Designing a minibinder against a bacterial DNA repair methyltransferase

The target is a bacterial methylated-DNA--protein-cysteine methyltransferase, which repairs DNA by moving a methyl group from a damaged base onto one of its own cysteines.

Target sequence: MDLLLDEVESPLGVMLLAAGGGAVHGLDFADCAPRLRTLLEARYGAVTLRSAADPHGLSGRLRSYWRGDLGALSGVPVEPGGTPFQRRVWAEVQRIPPGATRSYGEVAASLGQPSASRAVGLANGRNPVCLVIPCHRVVGARGDLTGYAGGIERKRWLLAHEGASGEAGERLVRH

The binder is a 63-residue miniprotein with two helices, starting as: MKFTKREQRLIVRGMKRRVKSTEAFIEEYKDDESDSEGGRIDLKQAQENLPEYKRELKEAEAA

Backbone model:
Amino acid sequence: MDLLLDEVESPLGVMLLAAGGGAVHGLDFADCAPRLRTLLEARYGAVTLRSAADPHGLSGRLRSYWRGDLGALSGVPVEPGGTPFQRRVWAEVQRIPPGATRSYGEVAASLGQPSASRAVGLANGRNPVCLVIPCHRVVGARGDLTGYAGGIERKRWLLAHEGASGEAGERLVRH
Amino acid sequence: MKFTKREQRLIVRGMKRRVKSTEAFIEEYKDDESDSEGGRIDLKQAQENLPEYKRELKEAEAA
Repeated sequence: MDLLLDEVESPLGVMLLAAGGGAVHGLDFADCAPRLRTLLEARYGAVTLRSAADPHGLSGRLRSYWRGDLGALSGVPVEPGGTPFQRRVWAEVQRIPPGATRSYGEVAASLGQPSASRAVGLANGRNPVCLVIPCHRVVGARGDLTGYAGGIERKRWLLAHEGASGEAGERLVRH
Repeated sequence: MKFTKREQRLIVRGMKRRVKSTEAFIEEYKDDESDSEGGRIDLKQAQENLPEYKRELKEAEAA
């Protein structure tokens, strides 16, 4: 599989964007690159990355999000791979708007499988396209962040940046 | 799949940032008088993650 790779600066560090066929196949922070490699290789086998500036305009949309246009990532095409269940979880997570959160249990209930909150958490943790699939917006039932592949401090920052409210939002106003 | 040397340097820089950010989170929350259960859970997770992040950084620096 041949993918185009761009590097996008952010307040939370450099991100790596892997694109092909007009869609994002992988998006993560550079410190998470070994995990991104594992996910892409599991999906495609051999992967070749070629450096490219703003492939398909996708890096530009990500830069707009970082500049404060929280809607800039709406409708960005993704090719995340995954099982049918993972894709259902990721599609439901994509419906969570900036400034809102859902619990793992609420996402499971939305899928018609209210007892599957643990499975939702596992699928959410395997998200290969951070921000565009906004897994940082899924939180514990008690407002706890419970973790984030890019680090819990980034999840805290992202929720504050997006104006998330409630107990999680109140804790995130401390910098 | 192979990263270039430039990309590897960005990865190491990012891993250093992640360690530092996690340490700051722990320091901020260990003295927090909030008794929120969510806050206690988040602090425990950061404390559990930090050694792994340090190990990953050491491995990336040796690559």

The site on the target includes nonpolar strand residues (L5, V14, L16, V47, L49), a loop and helix running from A30 to E41, and a charge-rich region around E153, R154 and R156. All structures and outcomes here are computed predictions, untested by experiment. Each trial makes changes to the template, meaning the best binder so far.

Trial 1. What follows from M15V and F25I in helix 1, with E37K in helix 2?

Result: The variant underperforms the template in silico and cannot be placed reliably on the target. In the template, M15 rests on target D31 and P34, F25 covers target I152, E153 and R156, and E37 pairs with target R142. Smaller branched side chains may lose reach, and lysine could repel the arginine, but these effects cannot be separated.

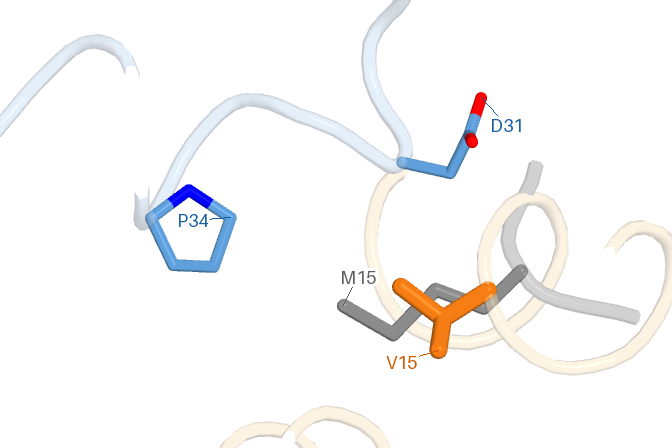
M15V beside target D31 and P34, with the old side chain gray, the new one orange and target residues blue. Only one of the repeated predictions is pictured each time, with dashes for its possible hydrogen bonds; the text follows the consensus of the predictions, so the two can differ.

Trial 2. How does the binder fare with F3N in the opening loop and E7L and R17E in helix 1?

Result: It underperforms by a wide margin, with no dependable pose. Template F3 lies against target A33, R37 and L49, a largely nonpolar surface that asparagine probably suits poorly. Also at stake are binder E7's contact with target L5 and R17's hydrogen bonds to the backbone of target P11 and L12.

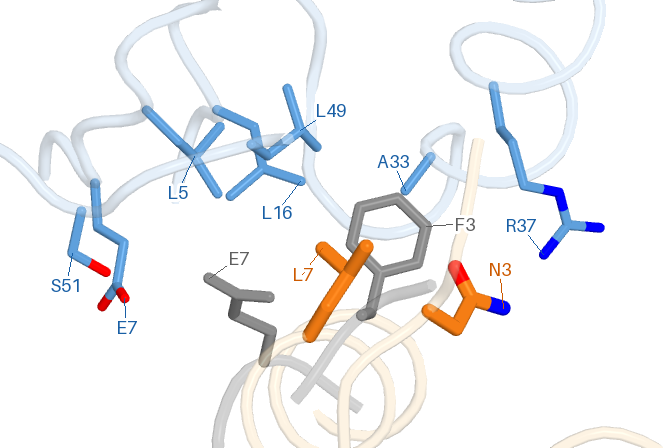
F3N and E7L with target L5, E7, A33, R37 and L49.

Trial 3. What about R18Q and E28K in helix 1, with D42M in helix 2?

Result: This set underperforms in silico, and its placement is uncertain. The original residues form salt bridges with target D31, R156 and R171, respectively, and D42 also hydrogen-bonds to the backbone of target L145 and T146. Removing or reversing their charges plausibly undoes those pairings.

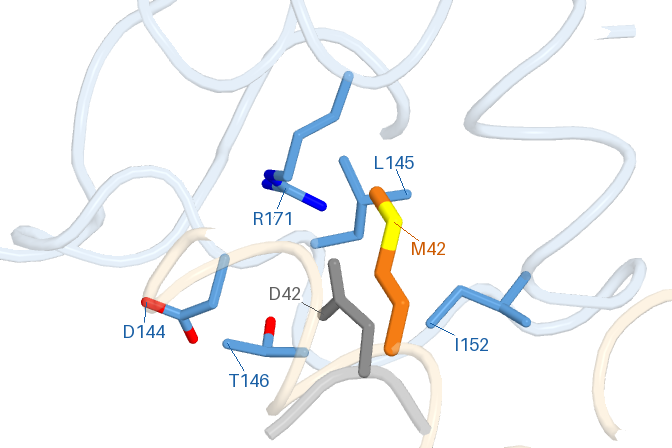
D42M, laid onto the template's pose, with target D144, L145, T146, I152 and R171.

Trial 4. What do E37D, G38S and N49H do in helix 2?

Result: They outperform the template in silico and are carried forward. None of the new residues holds a steady target contact, and position 37 gives up its salt bridge with target R142. Elsewhere, binder F3 gains target L16 and binder E7 hydrogen-bonds to target S51, while E28 loses target R156. The benefit may be indirect.

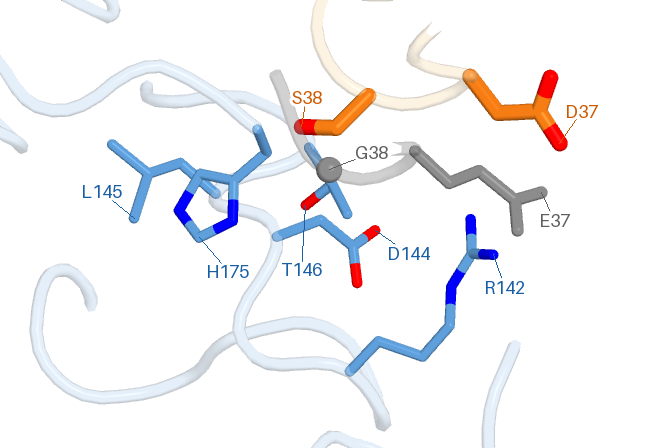
G38S and E37D near target R142, D144 and L145.

Trial 5. How does helix 1 take E7Y, L10W and G14N?

Result: The design underperforms heavily and has no trustworthy pose. In the template, binder E7 contacts target L5 and S51, L10 leans on target E7, and G14 grazes target D31. Every replacement is larger, so crowding is a possible cause.

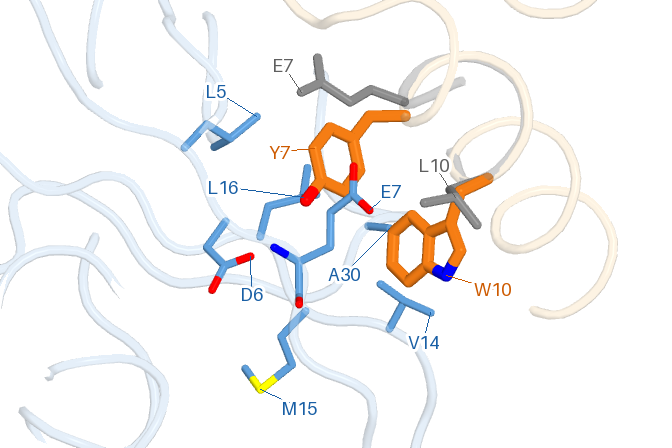
E7Y and L10W, laid onto the template's pose, with target L5, E7, V14 and L16.

Trial 6. What happens with S34N, Q45M and E56V in helix 2?

Result: In silico, the variant greatly underperforms, leaving its position unresolved. Methionine's side chain cannot reproduce Q45's hydrogen bond to the backbone of target T146, and valine, which helices tend to disfavor, replaces an E56 that touches target P34. Either could matter. Binder S34 has no lasting contact to lose.

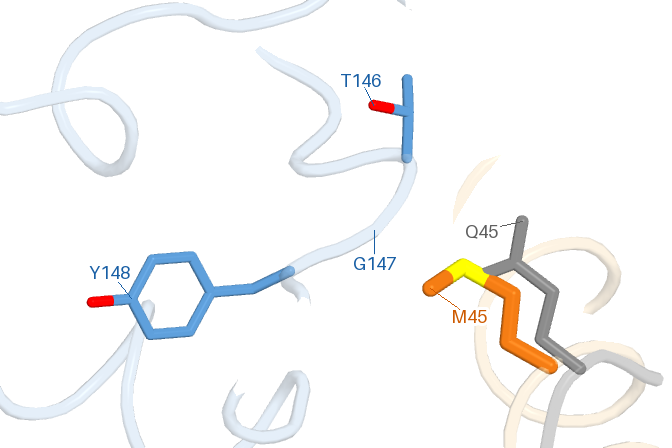
Q45M, laid onto the template's pose, with target T146, G147 and Y148.

Trial 7. What does I11V alone do in helix 1?

Result: It underperforms by a large margin. Isoleucine nestles against target L16 and A33, whereas valine meets target A30 and P34. Binder F3 also loses target L16, and hydrogen bonds to target S51 and D31 disappear. Isoleucine's extra carbon appears to help seat the helix against the strands.

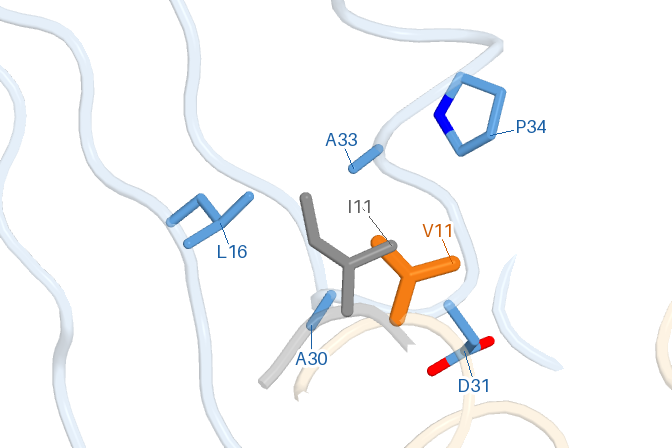
I11V among target L16, A30, A33 and P34.

Trial 8. How do M15L, R18M and E28D in helix 1 compare?

Result: They underperform severely in silico, and no reliable pose emerges. Template R18 holds target D31 through a salt bridge and a hydrogen bond to its backbone, neither of which methionine's side chain can supply. Leucine may also disturb M15's fit on target D31 and P34. Binder E28 has no steady partner in this template.

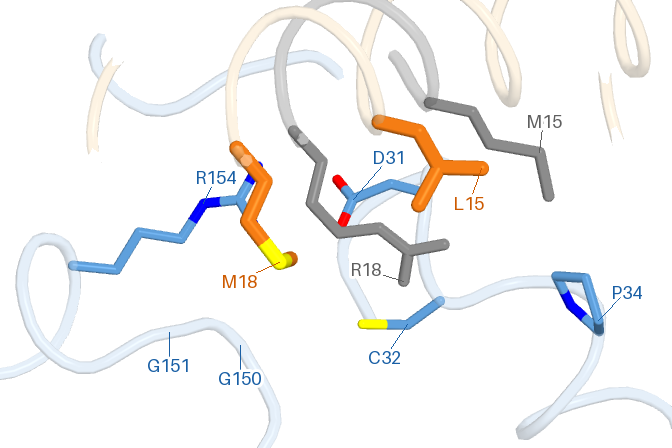
R18M and M15L with target D31, P34, G150 and R154.

Trial 9. What comes of K2R and F3L in the opening loop, with R18L in helix 1?

Result: The variant strongly underperforms and cannot be confidently positioned. K2 only brushes target L49, but F3 spans target L5, L16, A33 and L49. Leucine may fill that patch less fully than a ring, and at position 18 it cannot pair with target D31.

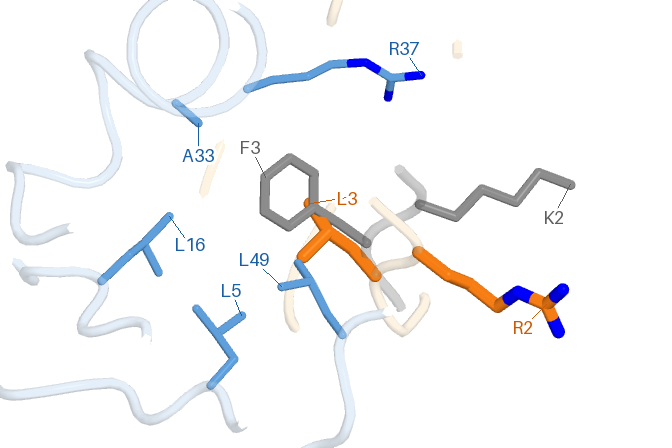
F3L and K2R, laid onto the template's pose, with target L5, L16, A33 and L49.

Trial 10. What about R17Y and Y29E in helix 1, with D32Q in the connecting loop?

Result: The variant roughly matches the template in silico and is not kept. Y17 rests on target R154, where R17 only skimmed target L12 and G13. Position 29, previously free, forms salt bridges with target R156 and R171, while position 32 stays unengaged. The binder shifts, however, with M1 losing target L40 and F3 losing target L16 and L49. Gains and losses may cancel.

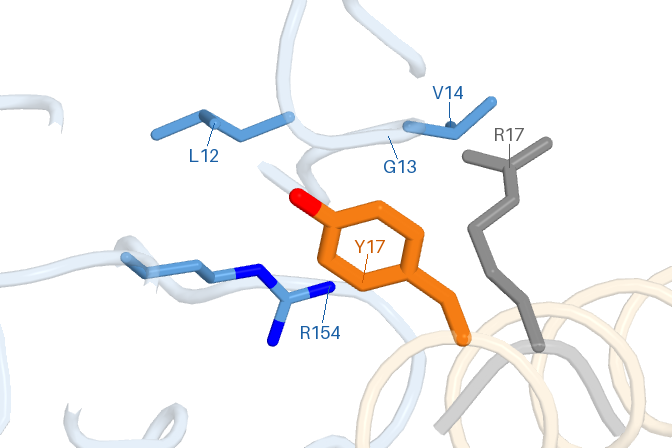
R17Y with target L12, G13, V14 and R154.

Trial 11. What is the effect of Y53F in helix 2?

Result: Removing this hydroxyl gives a design that outperforms the template in silico and replaces it. Neither ring contacts the target steadily here, so the contacts do not explain the gain. Phenylalanine might suit the binder's own packing better.

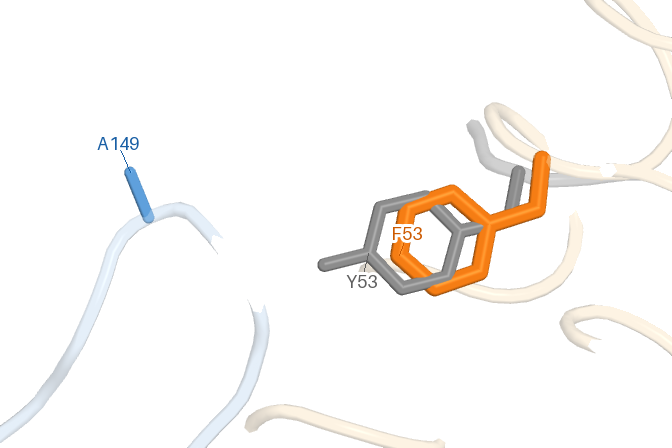
Y53F shown with target A149.

Trial 12. How does A46V in helix 2 fare?

Result: It underperforms. Neither alanine nor valine holds a target contact, yet the binder moves, separating F3 from target L5 and I11 from target L16. The bulkier side chain seems to act indirectly in this template.

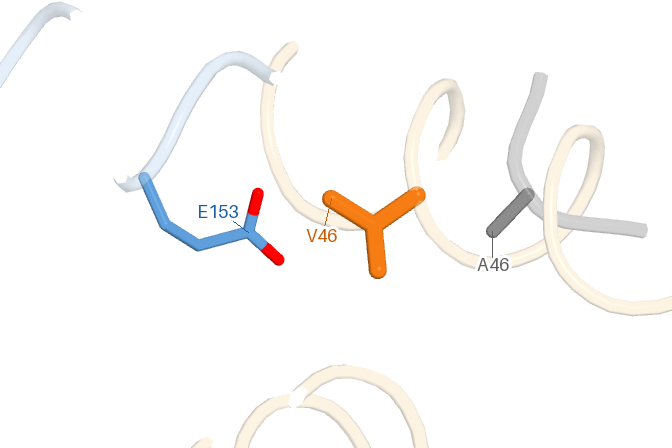
A46V shown with target E153.

Trial 13. What does R6D do in helix 1?

Result: This single change underperforms sharply in silico. Arginine forms a salt bridge with target E7, while aspartate finds no partner and the pose moves. Swapping attraction for repulsion is the likely cause, and new contacts from binder R17 and D42 do not compensate.

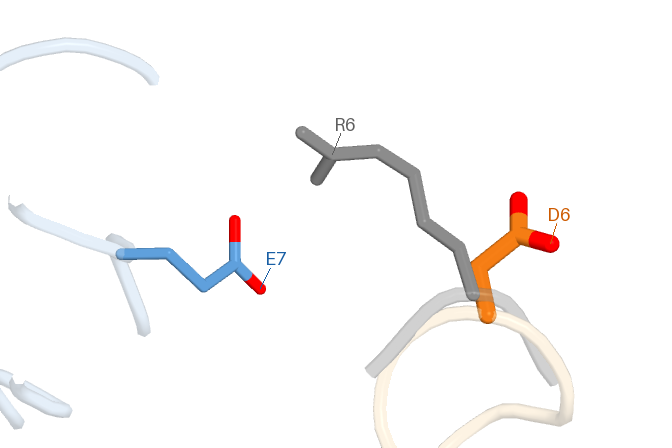
R6D with target E7.

Trial 14. What follows from E7D, L10V and I11M in helix 1?

Result: The design underperforms by far, without a credible pose. The original residues touch target L5 and S51, target E7, and target L16 and A33, respectively. Each change keeps its chemical class, which suggests that length and shape matter on this face.

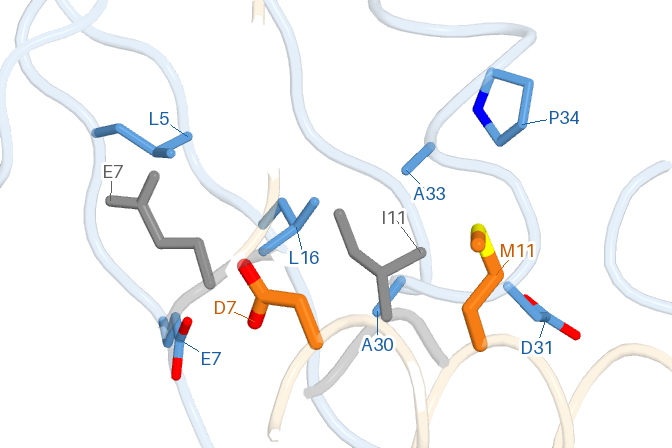
I11M and E7D with target L5, E7, L16 and A33.

Trial 15. How does helix 1 respond to K5E, R9K and G14S?

Result: The variant outperforms in silico and becomes the template. Where glycine hardly reached target D31, serine fits against target A30 and D31, and binder L10 gains target V14. Positions 5 and 9 remain without steady contacts. Serine may fill a small gap, though its contribution is not isolated.

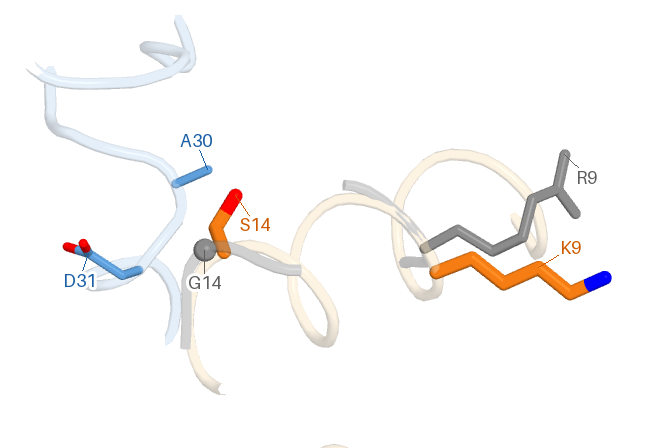
G14S and R9K with target A30 and D31.

Trial 16. What about T4S in the opening loop, R18N in helix 1 and Q45E in helix 2?

Result: Together they greatly underperform. N18 still touches target D31 but lacks arginine's hydrogen bond to its backbone, and E45 loses glutamine's bond to the backbone of target T146. Position 4 drops a faint contact with target S51, and the binder shifts. The missing hydrogen bonds are a plausible explanation.

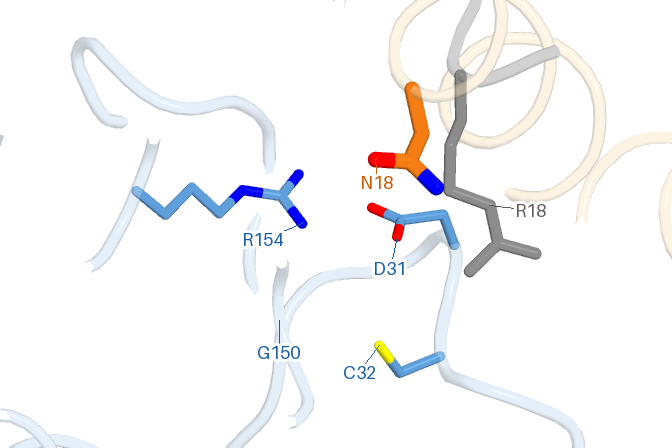
R18N with target D31, C32, G150 and R154.

Trial 17. What happens with Q8L in helix 1 and A46V and P51K in helix 2?

Result: This combination outperforms the template in silico, and all three changes are kept. Q8 only grazed target R37, and none of the new residues contacts the target steadily. The binder resettles: R18 gains a salt bridge with target E153 and F25 gains target I152, while F3 leaves target L5 and L16. Replacing proline may regularize helix 2, but this is not tested separately. A46V underperformed alone, so its cost is either outweighed or dependent on context.

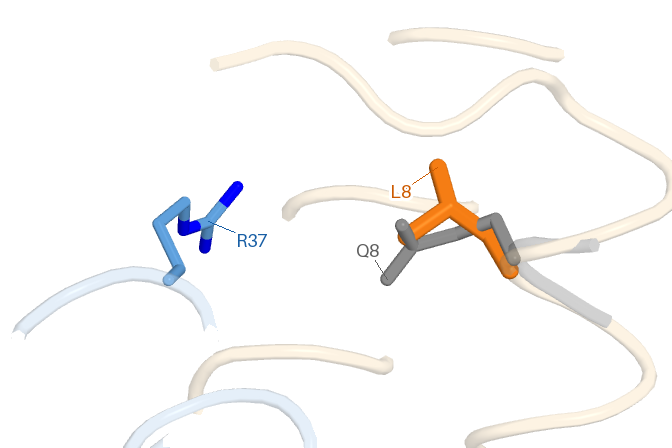
Q8L with target R37.

Trial 18. What do M1F in the opening loop, S14N in helix 1 and F53Q in helix 2 produce?

Result: The design underperforms by a wide margin. F1 keeps methionine's packing partners but loses a backbone hydrogen bond to target R37. N14 trades target D31 for target V14. F53, which in this template lies on target P34 and R37, becomes a glutamine that merely skims target E153. Losing the ring's packing may contribute, as may a shift that takes binder I11 off target L16.

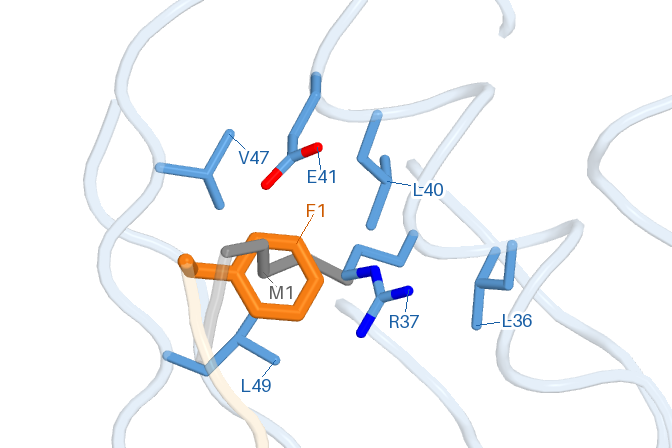
M1F with target R37, L40, E41, V47 and L49.

Trial 19. How do F25L in helix 1 and F53Y and E56N in helix 2 fare?

Result: They underperform heavily in silico. In a shifted pose, L25 keeps target E153 but loses target I152, Y53 leaves target P34 and R37, and N56 touches target P34 in place of E56's salt bridge with target R37. The outcome agrees with the earlier preference for phenylalanine at 53, though any of the changes could contribute.

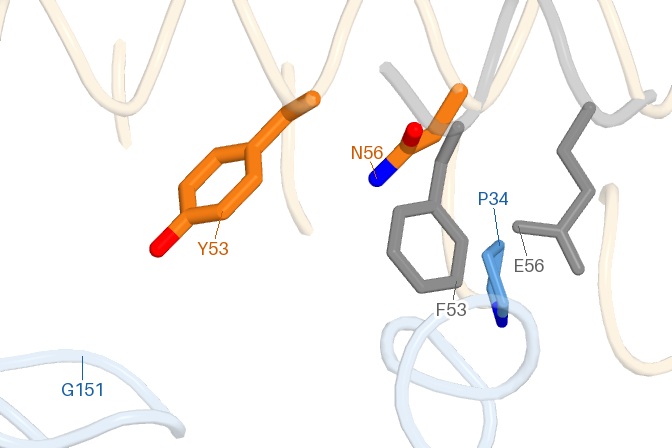
F53Y and E56N with target P34 and G151, the old binder laid onto the new pose.

The best design is that of trial 17, which far outperforms the start in silico and has a confidently predicted interface. It carries K5E, Q8L, R9K, G14S, E37D, G38S, A46V, N49H, P51K and Y53F.

Final sequence: MKFTERELKLIVRSMKRRVKSTEAFIEEYKDDESDSDSGRIDLKQVQEHLKEFKRELKEAEAA

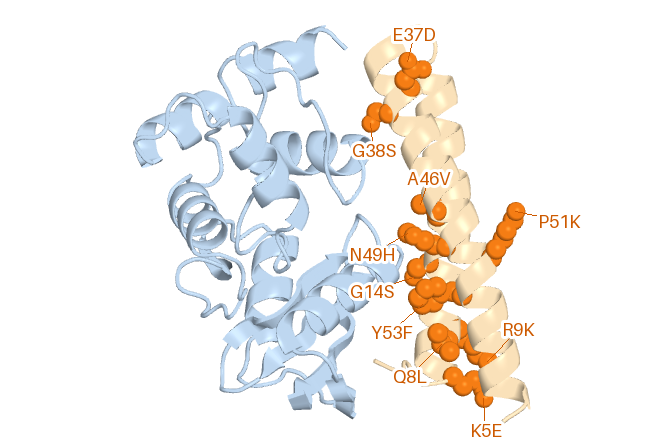
The final complex, with the target pale blue, the binder pale orange and side chains that differ from the start as orange spheres.

The predictions favor a binder that covers the target's strands and nearby helix with well-fitted nonpolar side chains: M1 on target L40, V47 and L49, F3 on target A33 and L49, L10 on target V14, I11 on target L16 and A33, and M15 on target P34. Around these, they favor complementary charges, with R6 facing target E7, R18 facing target D31 and E153, and E56 facing target R37. A small serine suits position 14, and phenylalanines suit 25, on target I152, and 53, on target P34 and R37. Single changes support R6, I11 and F53, while the other preferences rest on contacts and grouped changes.

The predictions argue against reversing the charge at 6 or shortening 11 and, less directly, against replacing R18, removing the rings at 3, 25 and 53, or crowding 7, 10 and 14. They also reward attention to positions outside the main contacts, since most retained changes make no steady contact with the target when introduced.